# Shaping a nanobody against an HTH cro/C1-type domain

Our target is an HTH cro/C1-type domain-containing protein from Bdellovibrionota.

Target sequence: MKQDAKYDKKLKEFGMRVRSIREAKGWTLEQTEDYGWSNWQHLQKIESGKNVTLATIFKICEVFKIDPQTLFKD

Starting nanobody: QVQLQESGGGLVQAGGSLRLSCAASGSISGTYGIDWDRQAPGKQRELVATIGASGSTYYADSVKGRFTISRDNAKNTVYLQMNSLKPEDTAVYYCNALVRAPNGGFKIYWGQGTQVTVSS

Structure prediction before any mutation:
Amino acid sequence: MKQDAKYDKKLKEFGMRVRSIREAKGWTLEQTEDYGWSNWQHLQKIESGKNVTLATIFKICEVFKIDPQTLFKD
Amino acid sequence: QVQLQESGGGLVQAGGSLRLSCAASGSISGTYGIDWDRQAPGKQRELVATIGASGSTYYADSVKGRFTISRDNAKNTVYLQMNSLKPEDTAVYYCNALVRAPNGGFKIYWGQGTQVTVSS
């Protein structure tokens, strides 16, 4: 809880980055379930800055077919 | 801006091989990844293979063991080696590149496609 608040800006920036990749692919949130995502409402919260586990990062990479560095490297 | 041009398509008998090329006008080492997609008549476009910036690869289950994606940075070209071709592989094949957009987001640039036809 306290750690999440400390990193709130970075979490929002991460979420915006995930959203921009999804939008570049032309996917709606709902369409991500066609590509292996389990719950589009969860992805919506992530895109809005919800903290994620490392396992969730790996799942994003699997579904979006991207390297982990795509999520972090400018 | 990245402009992509596919080549290497054609008509081939089942069991044959083709190598597709995707030549880029900009540096492919500056992209976040290059995909090959395909679209058969009356079907939705599907991802076939990906090569990431790190050299990591992904293949659709339908092509695993038969197709190989590779990259030659010096020639600014990505390849799709397609072996053991089946009639089901008949499609227009497109390459595309994921890049940073000027506004700080991401954008995908697409080639115009190359036709692959596999006869029985």
């Amino acid at each position: 809880m306290k750690q999440d608040a400390k990193y709130d800006k970075k979490l929002k920036e991460f979420g915006m980055r995930v959203r921009s990749i999804r939008e570049a692919k032309g996917w709606t949130l709902e369409q991500t379930e066609d590509y292996g995502w389990s719950n589009w409402q969860h992805l919506q919260k992530i895109e809005s800055g919800k903290n994620v586990t490392l396992a969730t990062i790996f799942k994003i990479c699997e579904v979006f077919k991207i390297d982990p560095q795509t999520l972090f490297k400018d | 801006q990245v402009q992509l041009q596919e080549s290497g398509g054609g008509l081939v008998q089942a069991g044959g091989s083709l190598r597709l090329s995707c030549a880029a006008s900009g540096s492919i080492s500056g992209t976040y990844g290059i995909d090959w997609d395909r679209q058969a008549p009356g079907k939705q476009r599907e991802l076939v293979a990906t090569i990431g910036a790190s050299g990591s690869t992904y293949y659709a289950d339908s092509v695993k063991g038969r197709f190989t994606i590779s990259r030659d940075n010096a020639k600014n070209t990505v390849y799709l080696q397609m072996n053991s071709l089946k009639p089901e592989d008949t499609a227009v094949y497109y390459c595309n590149a994921l890049v940073r957009a000027p506004n700080g987001g991401f954008k995908i640039y697409w080639g115009q496609g190359t036709q692959v036809t596999v006869s029985s």

Every structure and binding change we discuss is computed, with nothing measured at the bench.

## Round 1: S56E

The short version for S56E: far worse predicted binding. In the starting design, our first template, S56 in the CDR2 loop hydrogen-bonds to the target's D67. With glutamate, the binder has no reliable placement, plausibly because the two acids repel. We keep the template.

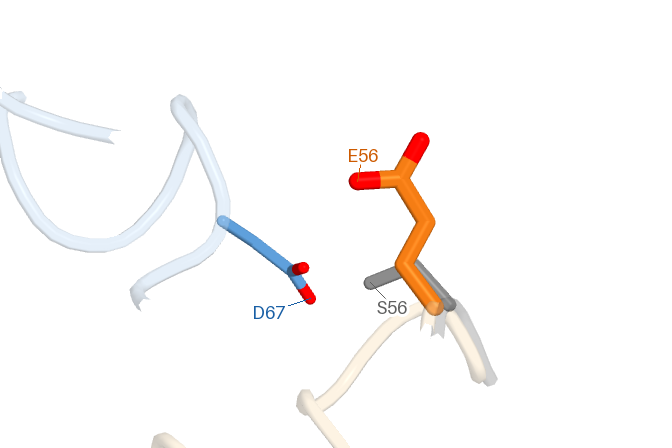
S56E beside target D67, with the old side chain gray, the new one orange and the target blue. Only one of the repeated predictions is pictured each time, with dashes for its possible hydrogen bonds; the text counts only contacts that most of the models share.

## Round 2: G52K and F106Q

The variant with G52K and F106Q is predicted to bind far less tightly than the template. G52 in CDR2 only grazes target D67, while F106 in CDR3 rests against target R17, S20, I21 and T70. The variant yields no convincing complex. Losing that aromatic packing could explain this, but so could the new lysine.

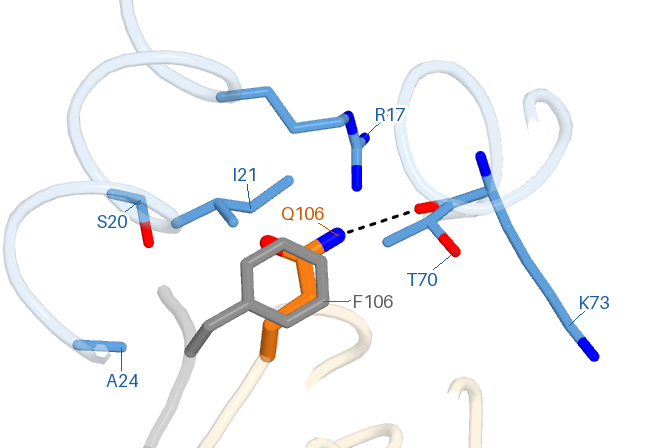
F106Q among target R17, S20, I21, A24, T70 and K73.

## Round 3: S54D

S54D is expected to lower affinity sharply. In the template, this CDR2 serine hydrogen-bonds to target D67 through both backbone and side chain. Aspartate trades a hydrogen-bond donor for a negative charge beside an acid, which may be why its binding mode is uncertain. The template stands.

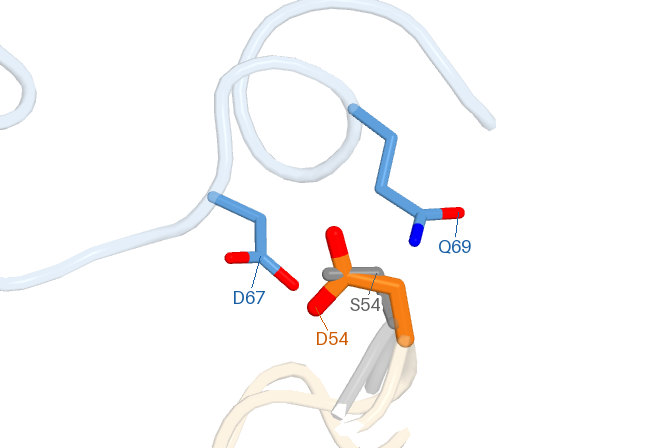
S54D, overlaid on the template's pose, near target D67 and Q69.

## Round 4: G105N

In short, G105N is predicted to improve binding. Glycine and asparagine at this CDR3 position both just brush target S20, so the contacts don't explain the gain. We carry N105 forward in a new template.

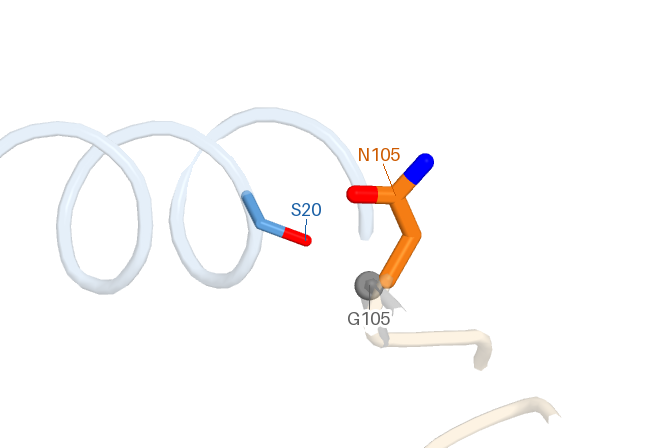
G105N beside target S20.

## Round 5: S56I, N103D and G104T

With S56I, N103D and G104T, modelled binding is about as tight as the template's. Isoleucine leans on target D67 where serine made a hydrogen bond, so that bond seems dispensable. Binder Y58 may compensate, gaining packing against target I66 and a hydrogen bond to the backbone of C61. In CDR3, position 103 still has no lasting contact, and T104 now grazes target S20. We keep none of these.

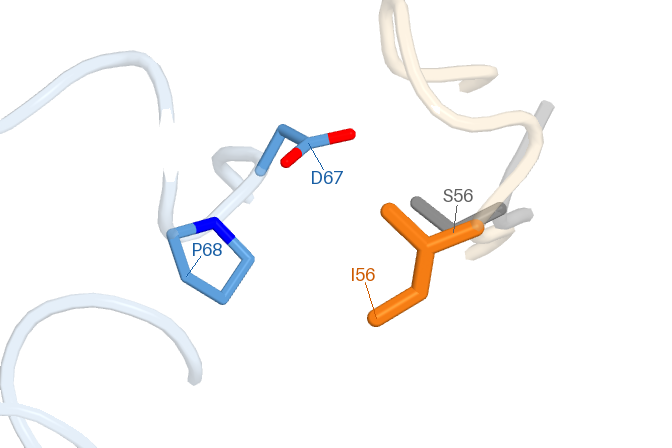
S56I near target D67 and P68.

## Round 6: Y32S, Y58V and I108S

Together, Y32S, Y58V and I108S are expected to cut affinity steeply. In the template, Y32 in CDR1 lies against target T70 and hydrogen-bonds to the backbone of K73. Binder Y58 covers target K65, and binder I108 meets target A24 and K25. Shrinking all three probably removes too much packing, and no dependable pose emerges.

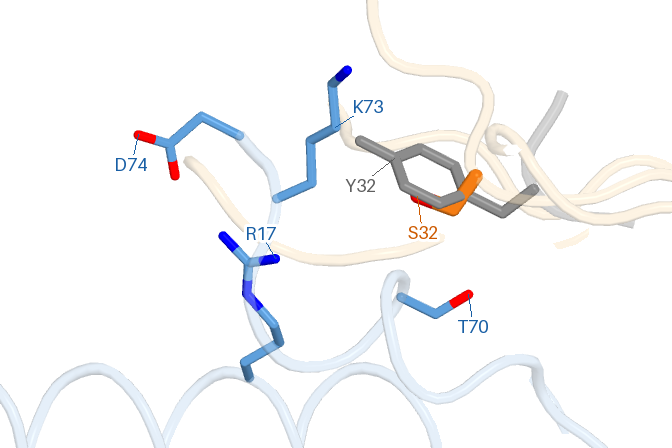
Y32S with target R17, T70, K73 and D74.

## Round 7: T50V, S56Q and R100S

The short version for T50V, S56Q and R100S: much worse predicted binding. Binder T50 skims target K65, and S56 bonds to target D67. R100 in CDR3 forms a salt bridge with target D74, despite sitting near the target's positive R17. The variant cannot be placed with confidence, and we cannot single out a cause.

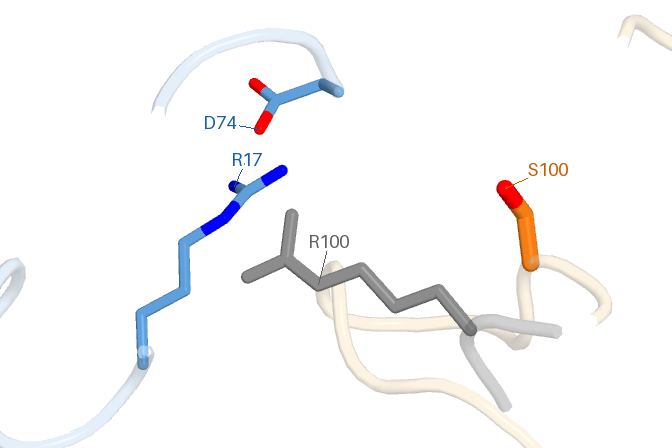
R100S, overlaid on the template's pose, with target R17 and D74.

## Round 8: G52L

The G52L variant is predicted to bind about as tightly as the template. Where glycine hardly reaches target D67, leucine settles against K65, I66 and D67, but binder S56 loses its hydrogen bond. Gain and loss may cancel, and the template keeps its glycine.

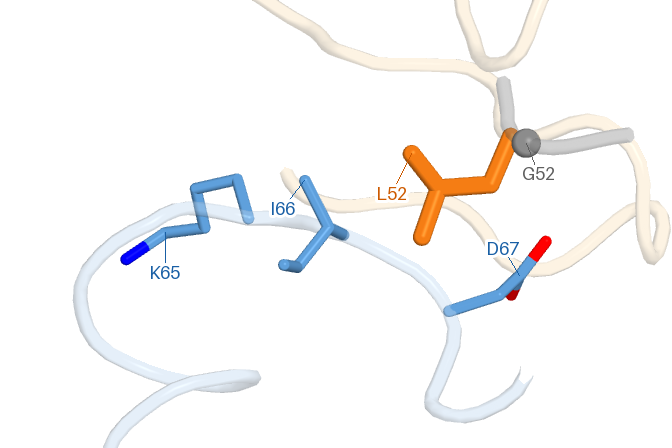
G52L beside target K65, I66 and D67.

## Round 9: Y32I, S54R and Y58L

Y32I, S54R and Y58L are expected to lower affinity greatly. They remove the tyrosine rings that lie on target T70 and K65, along with a hydroxyl that bonds to target D67, and the resulting pose is unreliable. Arginine near an acid sounds attractive, but it doesn't rescue this combination.

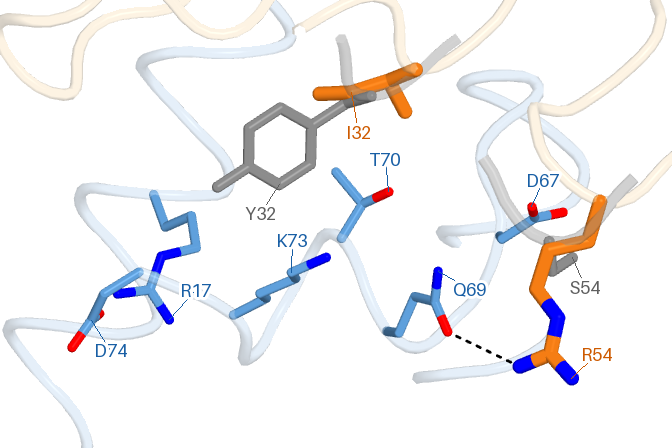
Y32I and S54R with target R17, D67, Q69, T70, K73 and D74.

## Round 10: Y32N, D35E and R100D

For Y32N, D35E and R100D, the verdict is likely no change. N32 keeps the packing against target T70 and hydrogen-bonds to T70 and K73. E35 turns a faint contact with target K25 into a salt bridge. D100 pairs with target K73 where arginine paired with D74, and binder N105 nestles against target S20. The target seems to accept another arrangement of charges, but our template stays.

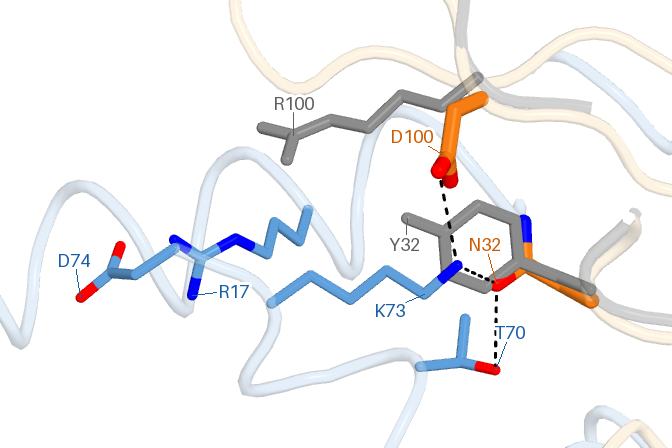
Y32N and R100D with target R17, T70, K73 and D74.

## Round 11: Y32E, G52L and N103D

The variant with Y32E, G52L and N103D is modelled as binding more tightly than the template. E32 hydrogen-bonds to target T70, lies against T70 and K73, and exchanges tyrosine's bond to the K73 backbone for a salt bridge. L52 again covers target K65 through D67, at the cost of binder S56's hydrogen bond, while D103 makes no steady contact. Binder R100 shifts from target D74 to K73.

Since leucine alone makes little difference, the new charge pair is a tempting explanation, though nothing isolates it. All three replacements enter the template.

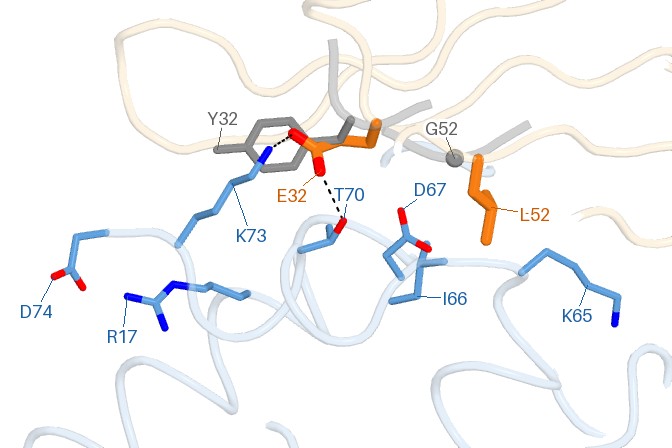
Y32E and G52L with target R17, K65, I66, D67, T70, K73 and D74.

## Round 12: G104T

G104T is expected to leave affinity about intact. Threonine reaches target M16 and R17, where glycine had no stable contact, but binder F106 stops packing against target S20. That looks like an even trade, and the template is unchanged.

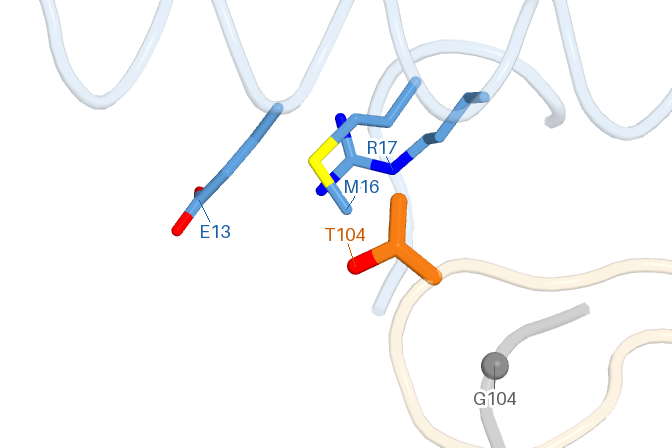
G104T beside target E13, M16 and R17.

## Round 13: L98Y

In brief, L98Y is predicted to make binding far worse. This CDR3 leucine lightly touches target I21, A24 and I66. Tyrosine presses against I21, and binder R100 loses its packing with target K73. Perhaps the larger, more polar ring fits poorly in this nonpolar spot. We retain leucine.

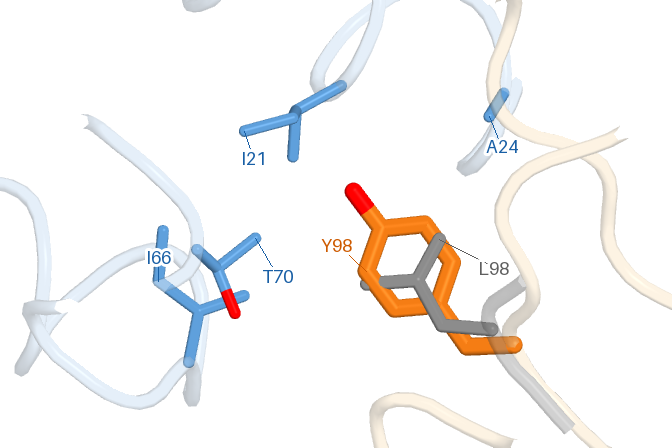
L98Y among target I21, A24, I66 and T70.

## Round 14: E32K, L52F and N105L

With E32K, L52F and N105L, computed binding is far weaker than the template's. K32 still meets target T70 and bonds to the backbone of D74, but the salt bridge to K73 is gone. F52 and L105 keep their predecessors' contacts. Binder A53 loses its backbone bond to target D67, and binder R100 returns from target K73 to D74. Charge reversal or crowding by phenylalanine could be responsible.

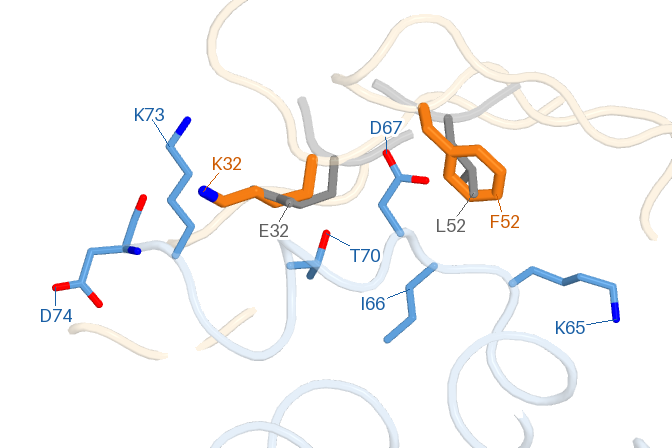
L52F and E32K with target K65, I66, D67, T70, K73 and D74.

## Round 15: E32S, L52F and L98T

E32S, L52F and L98T are expected to reduce affinity severely. Serine cannot form glutamate's salt bridge with target K73, phenylalanine adds bulk beside target K65 through D67, and threonine shortens a hydrophobic side chain at the interface. Any could matter, and we have no trustworthy pose to consult.

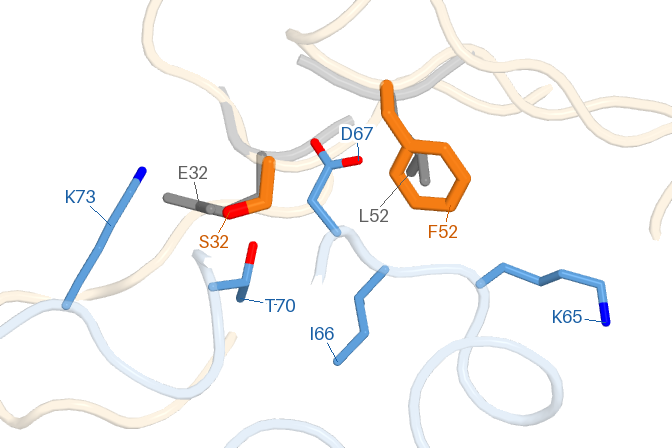
L52F and E32S, overlaid on the template's pose, with target K65, I66, D67, T70 and K73.

## Round 16: S56M

The short version for S56M: likely no change. In this template S56 only brushes target D67, and methionine does the same, so there is apparently little to lose. Serine stays.

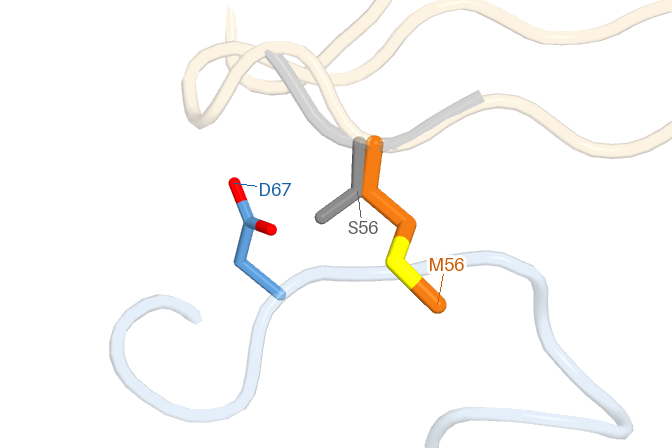
S56M beside target D67.

## Round 17: A53K and G104T

The variant with A53K and G104T is predicted to bind more tightly than the template. K53 preserves the backbone hydrogen bond to target D67, and its charge may suit that acid. T104, unlike glycine, lies along the target helix at E13, M16 and R17. Binder R100 leaves target K73 to rest on T70 and bond to the backbones of Q69 and F72, while binder F106 loses its packing with target S20.

G104T alone is neutral, so the gain appears to need lysine, by itself or with threonine. We keep both.

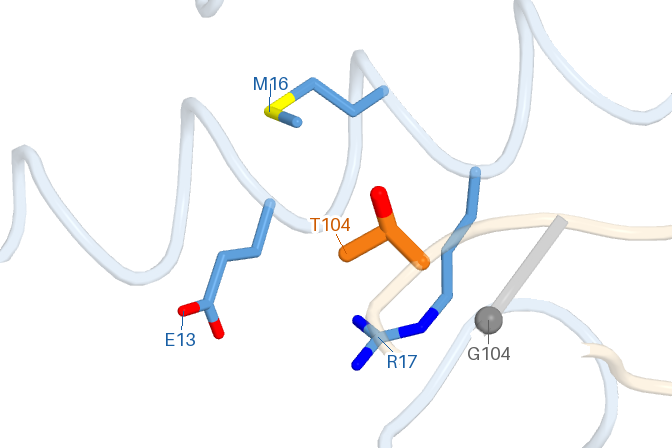
G104T with target E13, M16 and R17.

## Round 18: K53G, S54G and L98P

K53G, S54G and L98P are expected to lower affinity drastically. In the template, K53 and S54 hydrogen-bond to target D67, and L98 grazes target I66 and T70. The variant finds no credible pose, perhaps because paired glycines loosen CDR2 or proline distorts CDR3. The template stands.

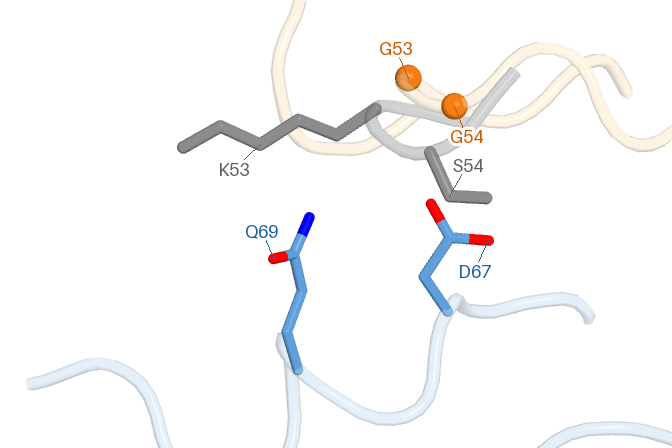
S54G and K53G near target D67 and Q69.

## What this target wants

Our best design comes from round 17. It carries Y32E, G52L, A53K, N103D, G104T and G105N, has a confidently modelled interface, and is predicted to bind far better than the start.

Final sequence: QVQLQESGGGLVQAGGSLRLSCAASGSISGTEGIDWDRQAPGKQRELVATILKSGSTYYADSVKGRFTISRDNAKNTVYLQMNSLKPEDTAVYYCNALVRAPDTNFKIYWGQGTQVTVSS

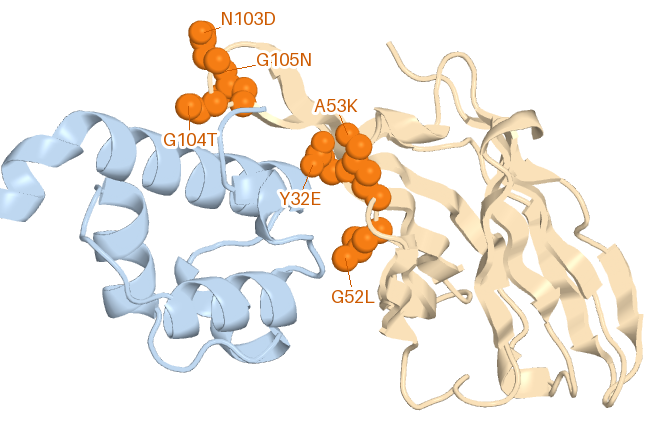
The final complex, with the target pale blue, the binder pale orange and the changed side chains as orange spheres.

The predictions favor a CDR2 that holds target D67 through the backbones of K53 and S54 and the serine's hydroxyl, with binder L52 and Y58 packing around target K65. In CDR3, they favor compact T104, aromatic F106 and aliphatic I108 along the target helix from E13 to K25. Around target T70 through D74, they favor polar partners, here the binder's E32 and R100. Binder position 56 tolerates isoleucine or methionine.

They argue against acids at binder positions 54 and 56, and against tyrosine at 98. More tentatively, because those replacements come in groups, they also discourage lysine at 32, phenylalanine at 52 and shrinking the packing side chains at 58, 106 and 108.